The surface covered by this binder lies mainly on two helical stretches of an IS110 family transposase from Rhodobacterales, where small nonpolar side chains sit among charged ones. The binder is a 65-residue minibinder with two helices. All structures here are computer models, and every effect on binding is predicted from them rather than measured.

Target sequence, possibly one domain of the protein: MNTVSPERVIGIDVSRDWLDIHCLPGGERFRLPNAPEGHAQAVTMARRQGALVCFEATGGQEWRLWAALDAAEIVTRQLPPAQIKAFAASRGTRAKTDRIDAELIARFMVFRPDAGRSHPAGKVRGLRA

Starting binder: SILDDIEYIIRLIRIIINRLIDELEENPDDESPESKAKYFTIGILSYIIYKLRKIAEEIEEEEEQ

The two are predicted to dock like this:
């Protein structure tokens, strides 16, 4: 699916216990628990803003967040970590420790609006709805 | 069919989720125990939808064989 750059983006850095959130263009930052209530809070945040939500592939820590976003039909993208790192290096905004954070995730999504993949279960219904 | 029943259950759960979200958006700064319970409920119901979709996918794969 081709997209124009999203007007509002929420980048989420998913760890075992936390969701670290960076909202663009405003720059707001939040930390929510990586738990049912935090996932639902991220959903309501995205809906209120009309924002696209993005996060990097983490090998499984993100599946519950992704499920919540899909259940609420929030536009989402799972982004490839290697491309996010290359983006950071090419712009000179590289992290001091190679760590990908929520701001970098959000800014990469704005830079590459066609990057990543949508939730598999939602892609068919979202496109037809 | 079993697949139709699963889809119907998912639709019912989405109705509940959407109603809860609408209630939370009426008072978005509310941090009461009731609001926190609604957030928790939305999260759990979303996981149930995900699991139901996985079950449906397995059934579809078996029926294609």

On the target, one stretch runs from Pro36 to Arg48 and the other from Trp63 to Ala72. Each trial makes one replacement in the binder and compares it with the reference, the best design so far, which is initially the starting binder.

## Trial 1: I44S

What happens when Ile44, in the binder's second helix, becomes a small, polar serine?

Result: The replacement is predicted to destabilize the complex. Ile44 rests against the target's Pro36, whereas the serine variant cannot be placed reliably. Serine probably offers too little nonpolar surface to cover the proline ring.

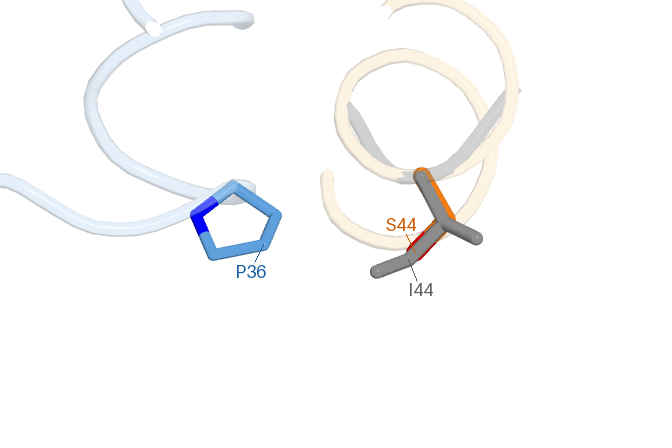
I44S beside target Pro36, with the old side chain gray, the new one orange and target residues blue. Each close-up shows one of several predicted models, with close polar atoms joined by dashes; the text goes by what most predictions agree on, which may be fewer bonds.

## Trial 2: Y47L

How does leucine fare in place of Tyr47, one turn further along?

Result: The variant ranks worse. The tyrosine lies against target Pro36, His39 and Arg64 and hydrogen-bonds to His39. With leucine, the binder's position becomes uncertain, plausibly because this side chain has neither the ring's reach nor its hydroxyl.

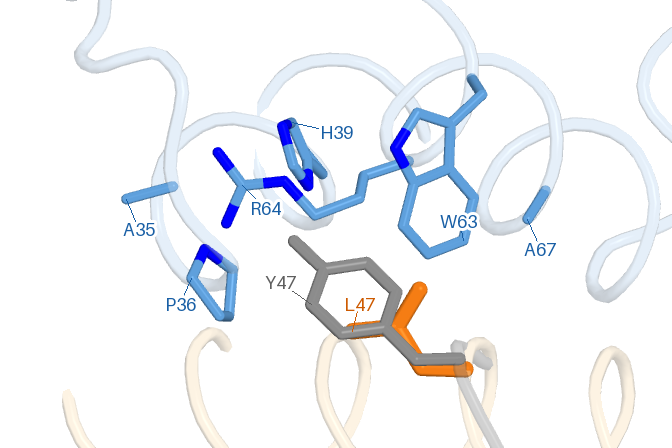
Y47L with target Pro36, His39, Trp63 and Arg64.

## Trial 3: I17P

What does proline do at position 17, in the binder's first helix?

Result: The predicted effect is negative. Ile17 only grazes target Ala71, yet the variant has no dependable binding arrangement. The likely cause lies in the backbone: proline lacks the amide hydrogen that a helix needs and tends to kink it.

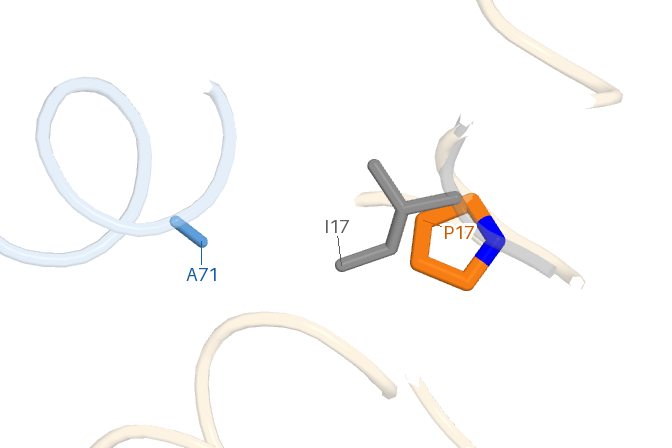
I17P near target Ala71, overlaid on the reference's pose.

## Trial 4: R14K

Does it matter whether arginine or lysine supplies the positive charge at position 14 of the first helix?

Result: Predicted binding is essentially unchanged. Arg14 hydrogen-bonds to the backbone of target Ala71, while lysine forms a salt bridge with target Glu73. Elsewhere, the binder's Arg53 loses contact with target Ala121. These changes seem to balance, and the reference keeps arginine.

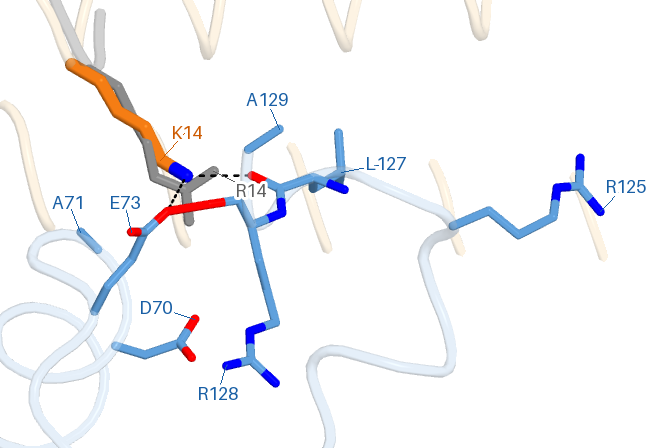
R14K with target Asp70, Ala71 and Glu73.

## Trial 5: G43V

What follows when Gly43, in the binder's second helix, gains a valine side chain?

Result: The modelled interface deteriorates. Glycine just brushes target Pro36 and Ala40, and the valine variant finds no well-defined placement. Such light contact could mean either spare room or a backbone already close to the target, and this outcome suggests the latter.

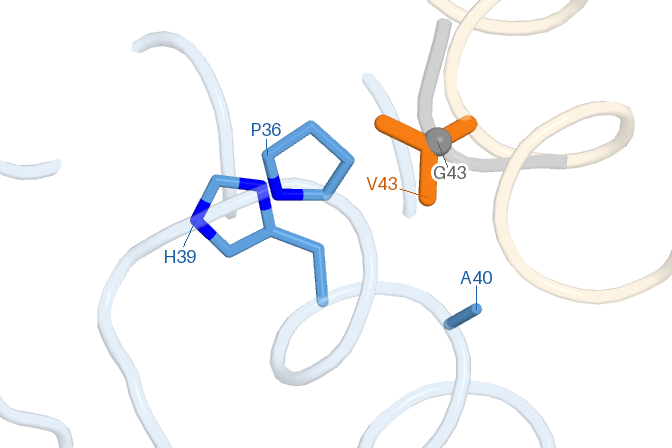
G43V with target Pro36, His39 and Ala40.

## Trial 6: R53K

What is the effect of exchanging Arg53 for lysine, late in the second helix?

Result: Predicted binding is improved. Lysine preserves arginine's salt bridge with target Asp70 but gives up the contact with target Ala121. Elsewhere, the binder's Asp22 gains a salt bridge with target Arg47, so the benefit may come from a small shift of the whole binder. R53K enters the reference.

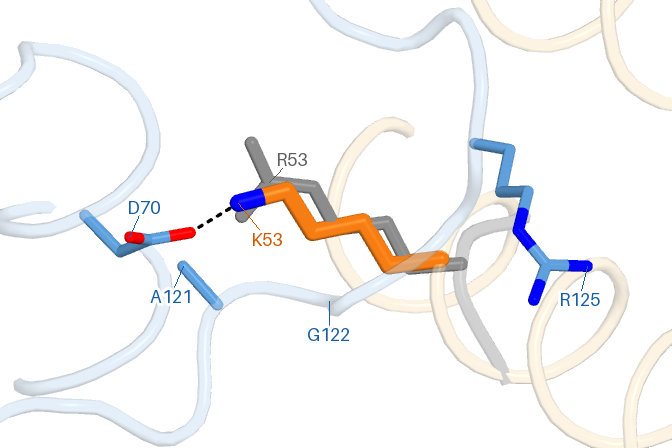
R53K with target Asp70, Ala121 and Arg125.

## Trial 7: G43S

How does the binder respond to serine at position 43?

Result: It ranks far worse. Glycine's light touch on target Pro36 and Ala40 gives way to a complex that cannot be modelled with confidence. Serine is smaller than valine and polar, so the difficulty may be having any side chain here.

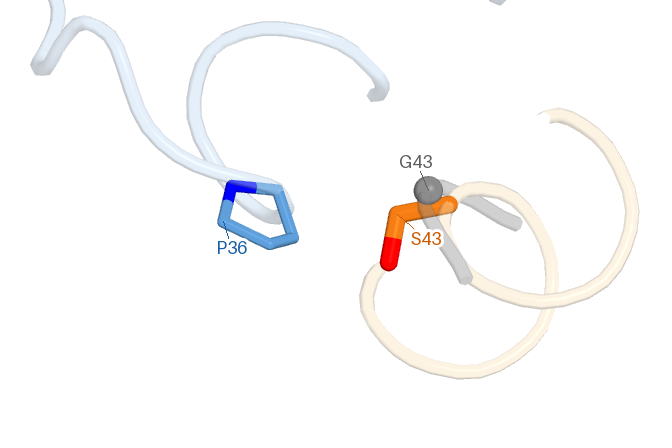
G43S beside target Pro36.

## Trial 8: Y39I

What happens if isoleucine takes over from Tyr39, early in the second helix?

Result: The predicted effect is strongly negative. Tyr39 spreads across target Glu37, Ala40, Gln41 and Thr44, while the variant has no settled position. A short, branched side chain probably cannot span this partly polar patch as the flat ring does.

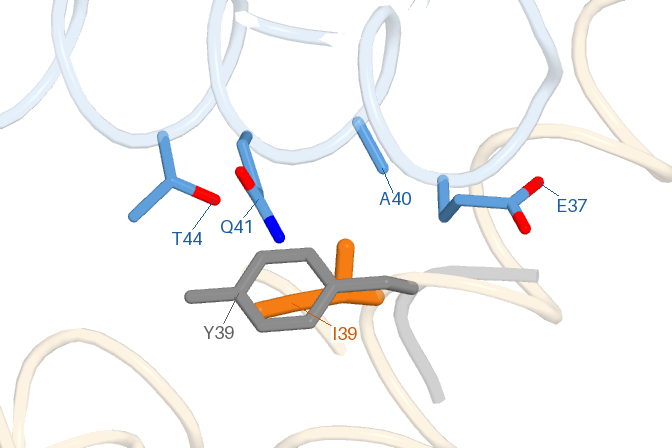
Y39I with target Glu37, Ala40, Gln41 and Thr44.

## Trial 9: I42V

What comes of shortening Ile42, in the second helix, to valine?

Result: The replacement is predicted to stabilize the complex. Both side chains sit against target Ala40, so the contacts do not explain the gain. Valine may simply fit more easily, being one carbon smaller. I42V joins R53K in the reference.

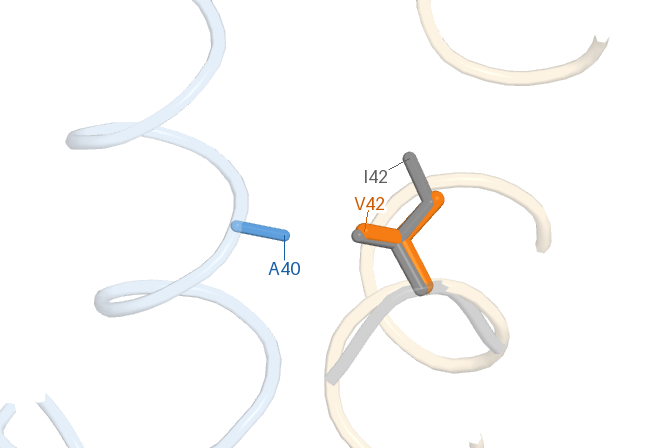
I42V beside target Ala40.

## Trial 10: I21R

How does a long, charged arginine behave in place of Ile21, in the first helix?

Result: Predicted binding is greatly reduced. Isoleucine nestles against target Thr44 and Arg47, but no trustworthy arrangement emerges for the variant. Arginine presumably spoils the nonpolar packing while bringing a positive charge near the target's own.

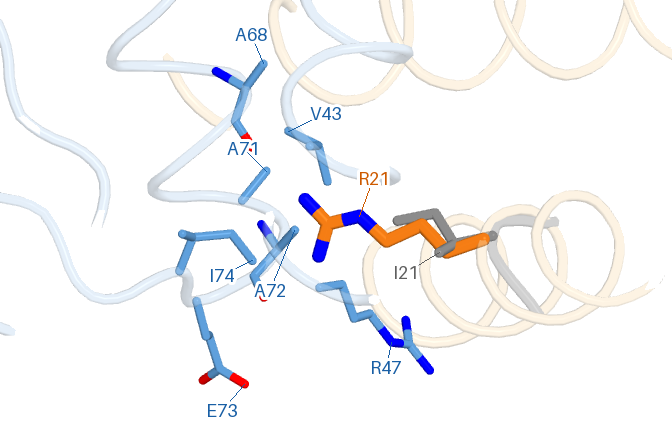
I21R near target Val43, Arg47 and Glu73, overlaid on the reference's pose.

## Trial 11: G43R

And what does arginine do at binder position 43?

Result: The complex is predicted to be severely destabilized. Where glycine skims target Pro36 and Ala40, arginine leaves the binder without a clear placement. Like valine and serine, it probably obstructs the close approach of the helix.

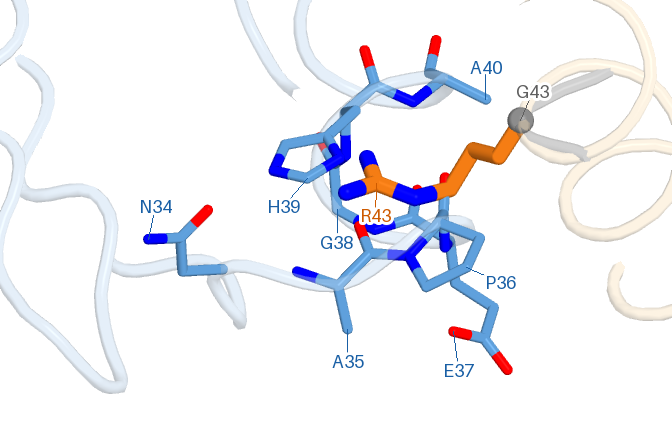
G43R near target Pro36, His39 and Ala40, overlaid on the reference's pose.

## Trial 12: I21L

What changes when Ile21 becomes its isomer, leucine?

Result: The modelled interface improves greatly. Both residues contact target Arg47, but leucine meets target Val43 where isoleucine meets Thr44. Branching further from the backbone seems to let it reach a more hydrophobic partner, and leucine also tends to suit helices better. The reference becomes I21L/I42V/R53K.

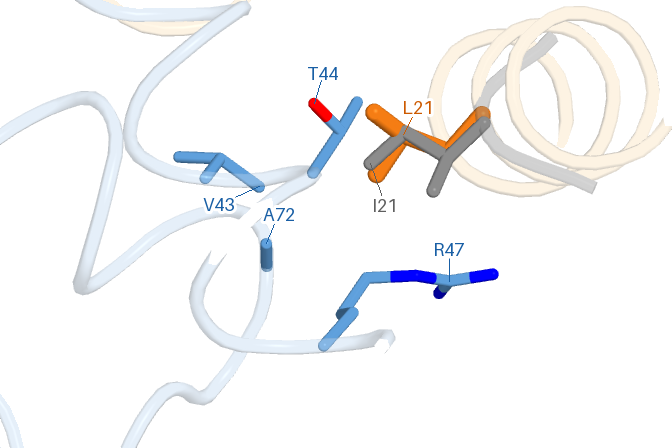
I21L with target Val43, Thr44, Arg47 and Ala72.

## Trial 13: N18K

What does lysine bring to position 18 of the first helix, in place of asparagine?

Result: The variant ranks about level with the reference and is not adopted. Asn18 hardly reaches target Arg47, whereas lysine forms a salt bridge with target Glu73. Meanwhile, the binder's Lys51 loses contact with target Trp63. That loss may offset the new pair, or an exposed salt bridge may simply add little.

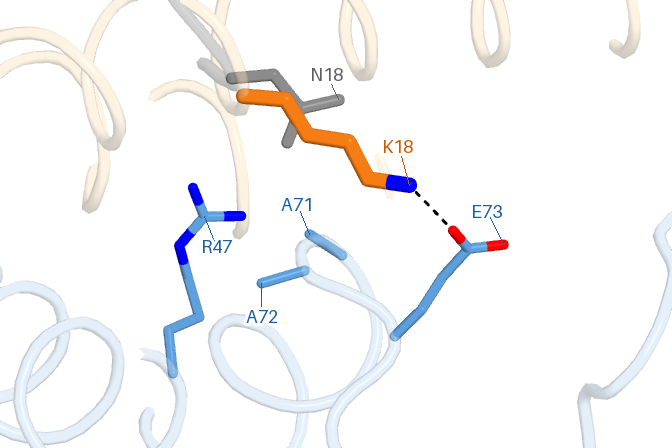
N18K with target Arg47, Ala72 and Glu73.

## Trial 14: G43S

How does serine at position 43 fare now that the reference also carries Leu21 and Val42?

Result: It again ranks far worse. This time the binder can be placed, and serine presses on target Pro36, which glycine only brushes. However, binder Ile44 loses Pro36, and binder Tyr47 loses its packing against target His39. A new salt bridge from binder Arg14 to target Asp70 does not compensate. The added side chain appears to lever its neighbours away.

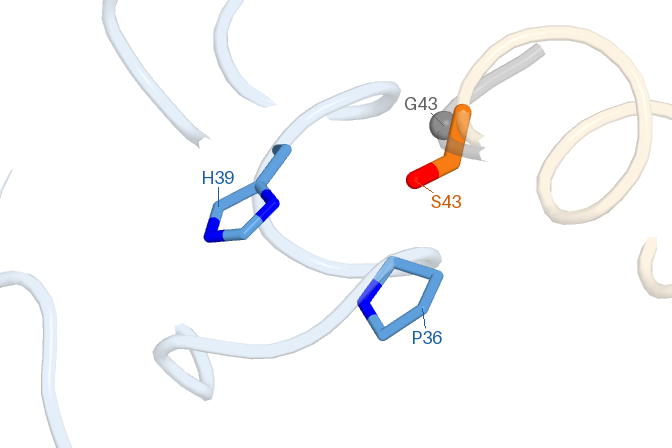
G43S with target Pro36 and His39.

## Trial 15: F40N

What happens when Phe40, in the second helix, gives way to asparagine?

Result: Predicted binding is reduced. Phenylalanine lies against target Pro36, while asparagine makes only glancing contact with Pro36 and Glu37. Aromatic rings pair well with proline, and a small polar amide is probably a poor substitute.

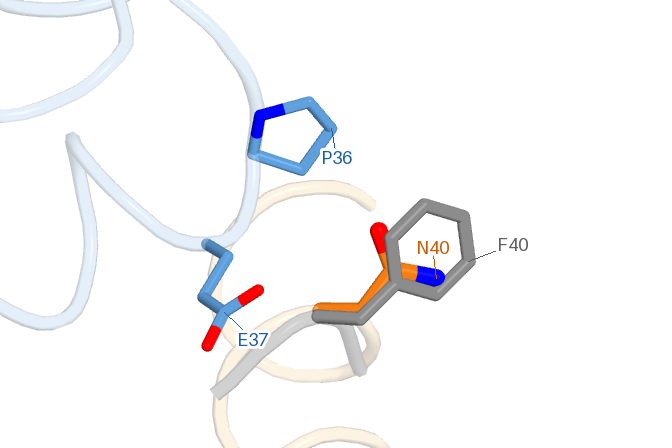
F40N with target Pro36 and Glu37.

## Trial 16: Y39I

What does isoleucine at position 39 do in the current reference?

Result: The modelled interface deteriorates sharply once more. Tyrosine still covers target Glu37, Ala40, Gln41 and Thr44, and the variant's placement is again unresolved. The gains made elsewhere do not appear to make this ring dispensable.

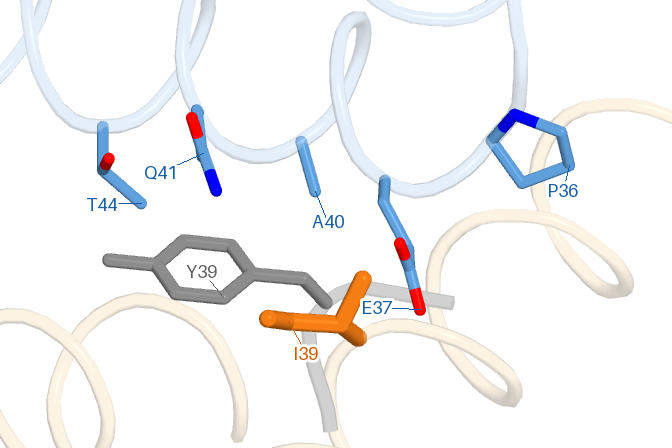
Y39I with target Pro36, Glu37, Ala40, Gln41 and Thr44.

## Trial 17: Y47I

How does isoleucine compare with the binder's Tyr47?

Result: The predicted effect is heavily negative. Isoleucine retains tyrosine's contacts with target Trp63 and Arg64 but loses Pro36 and His39, including the hydrogen bond. The binder's Lys51 also parts from Trp63. Together with the leucine trial, this suggests that tyrosine's value lies in bridging both target helices.

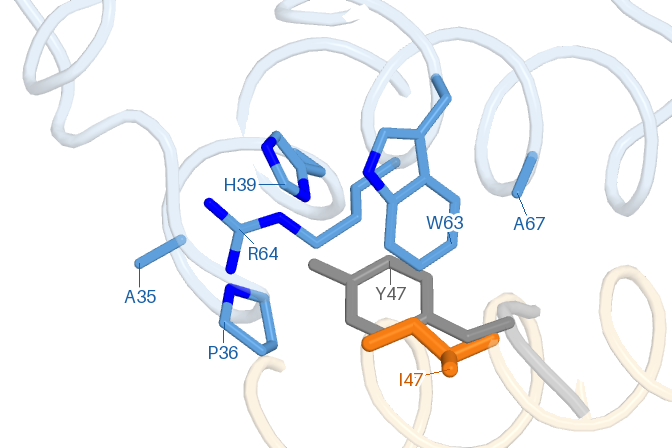
Y47I with target Pro36, His39, Trp63 and Arg64.

## Trial 18: L21E

What follows when the binder's Leu21 becomes a negatively charged glutamate?

Result: The variant ranks far worse. Leucine packs against target Val43 and Arg47, and although glutamate could in principle pair with that arginine, no convincing complex results. Since both charges fare badly here, the position seems to need nonpolar packing.

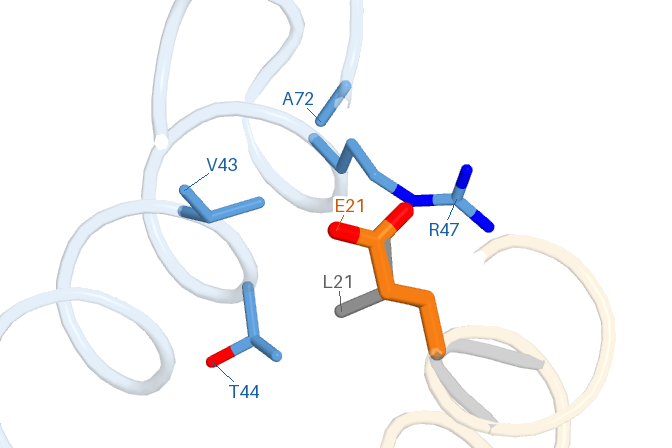
L21E near target Val43, Thr44 and Arg47, overlaid on the reference's pose.

## Trial 19: E57R

What does reversing the charge of Glu57, near the end of the second helix, do?

Result: Predicted binding stays about the same. Glutamate has no consistent target partner, and arginine only skirts target Pro120 and Val124. The position probably lies too far toward the edge to matter much, and the reference keeps glutamate.

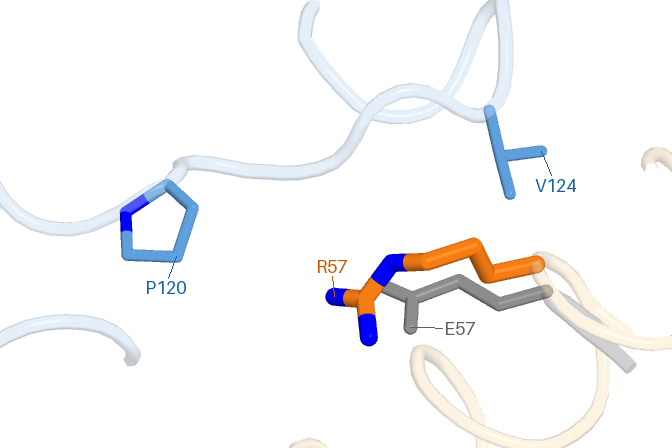
E57R with target Pro120 and Val124.

## What the target wants

The best design overall is I21L/I42V/R53K. It ranks far better than the starting binder, and its interface is predicted with confidence.

Final binder: SILDDIEYIIRLIRIIINRLLDELEENPDDESPESKAKYFTVGILSYIIYKLKKIAEEIEEEEEQ

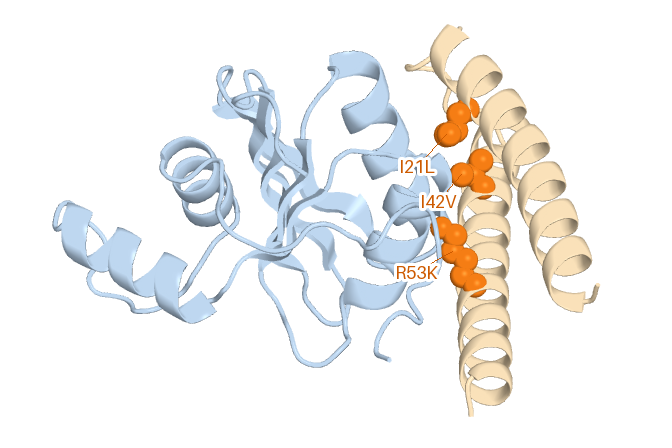
The final complex, with the target pale blue, the binder pale orange and the side chains that differ from the start as orange spheres.

The predictions favor a second helix lying close against target Pro36 and Ala40. On the binder, that means glycine at 43, with Phe40 and Ile44 covering the proline and a compact valine at 42 against the alanine. Two binder tyrosines extend this core: Tyr39 spans the target patch from Glu37 to Thr44, and Tyr47 links both target helices while hydrogen-bonding to His39.

On the first helix, the predictions favor leucine at 21, against target Val43 and Arg47. Around the core, binder Lys53 pairs with target Asp70, and binder Asp22 and Glu25 pair with target Arg47, although those two acids are not tested directly. The replacements tried at binder positions 14, 18 and 57 make little difference, even when they add a salt bridge.

The binder changes that the predictions disfavor are a side chain at 43, a charge at 21, aliphatic substitutes for Tyr39 or Tyr47, small polar residues at 40 or 44, and proline within the helix at 17.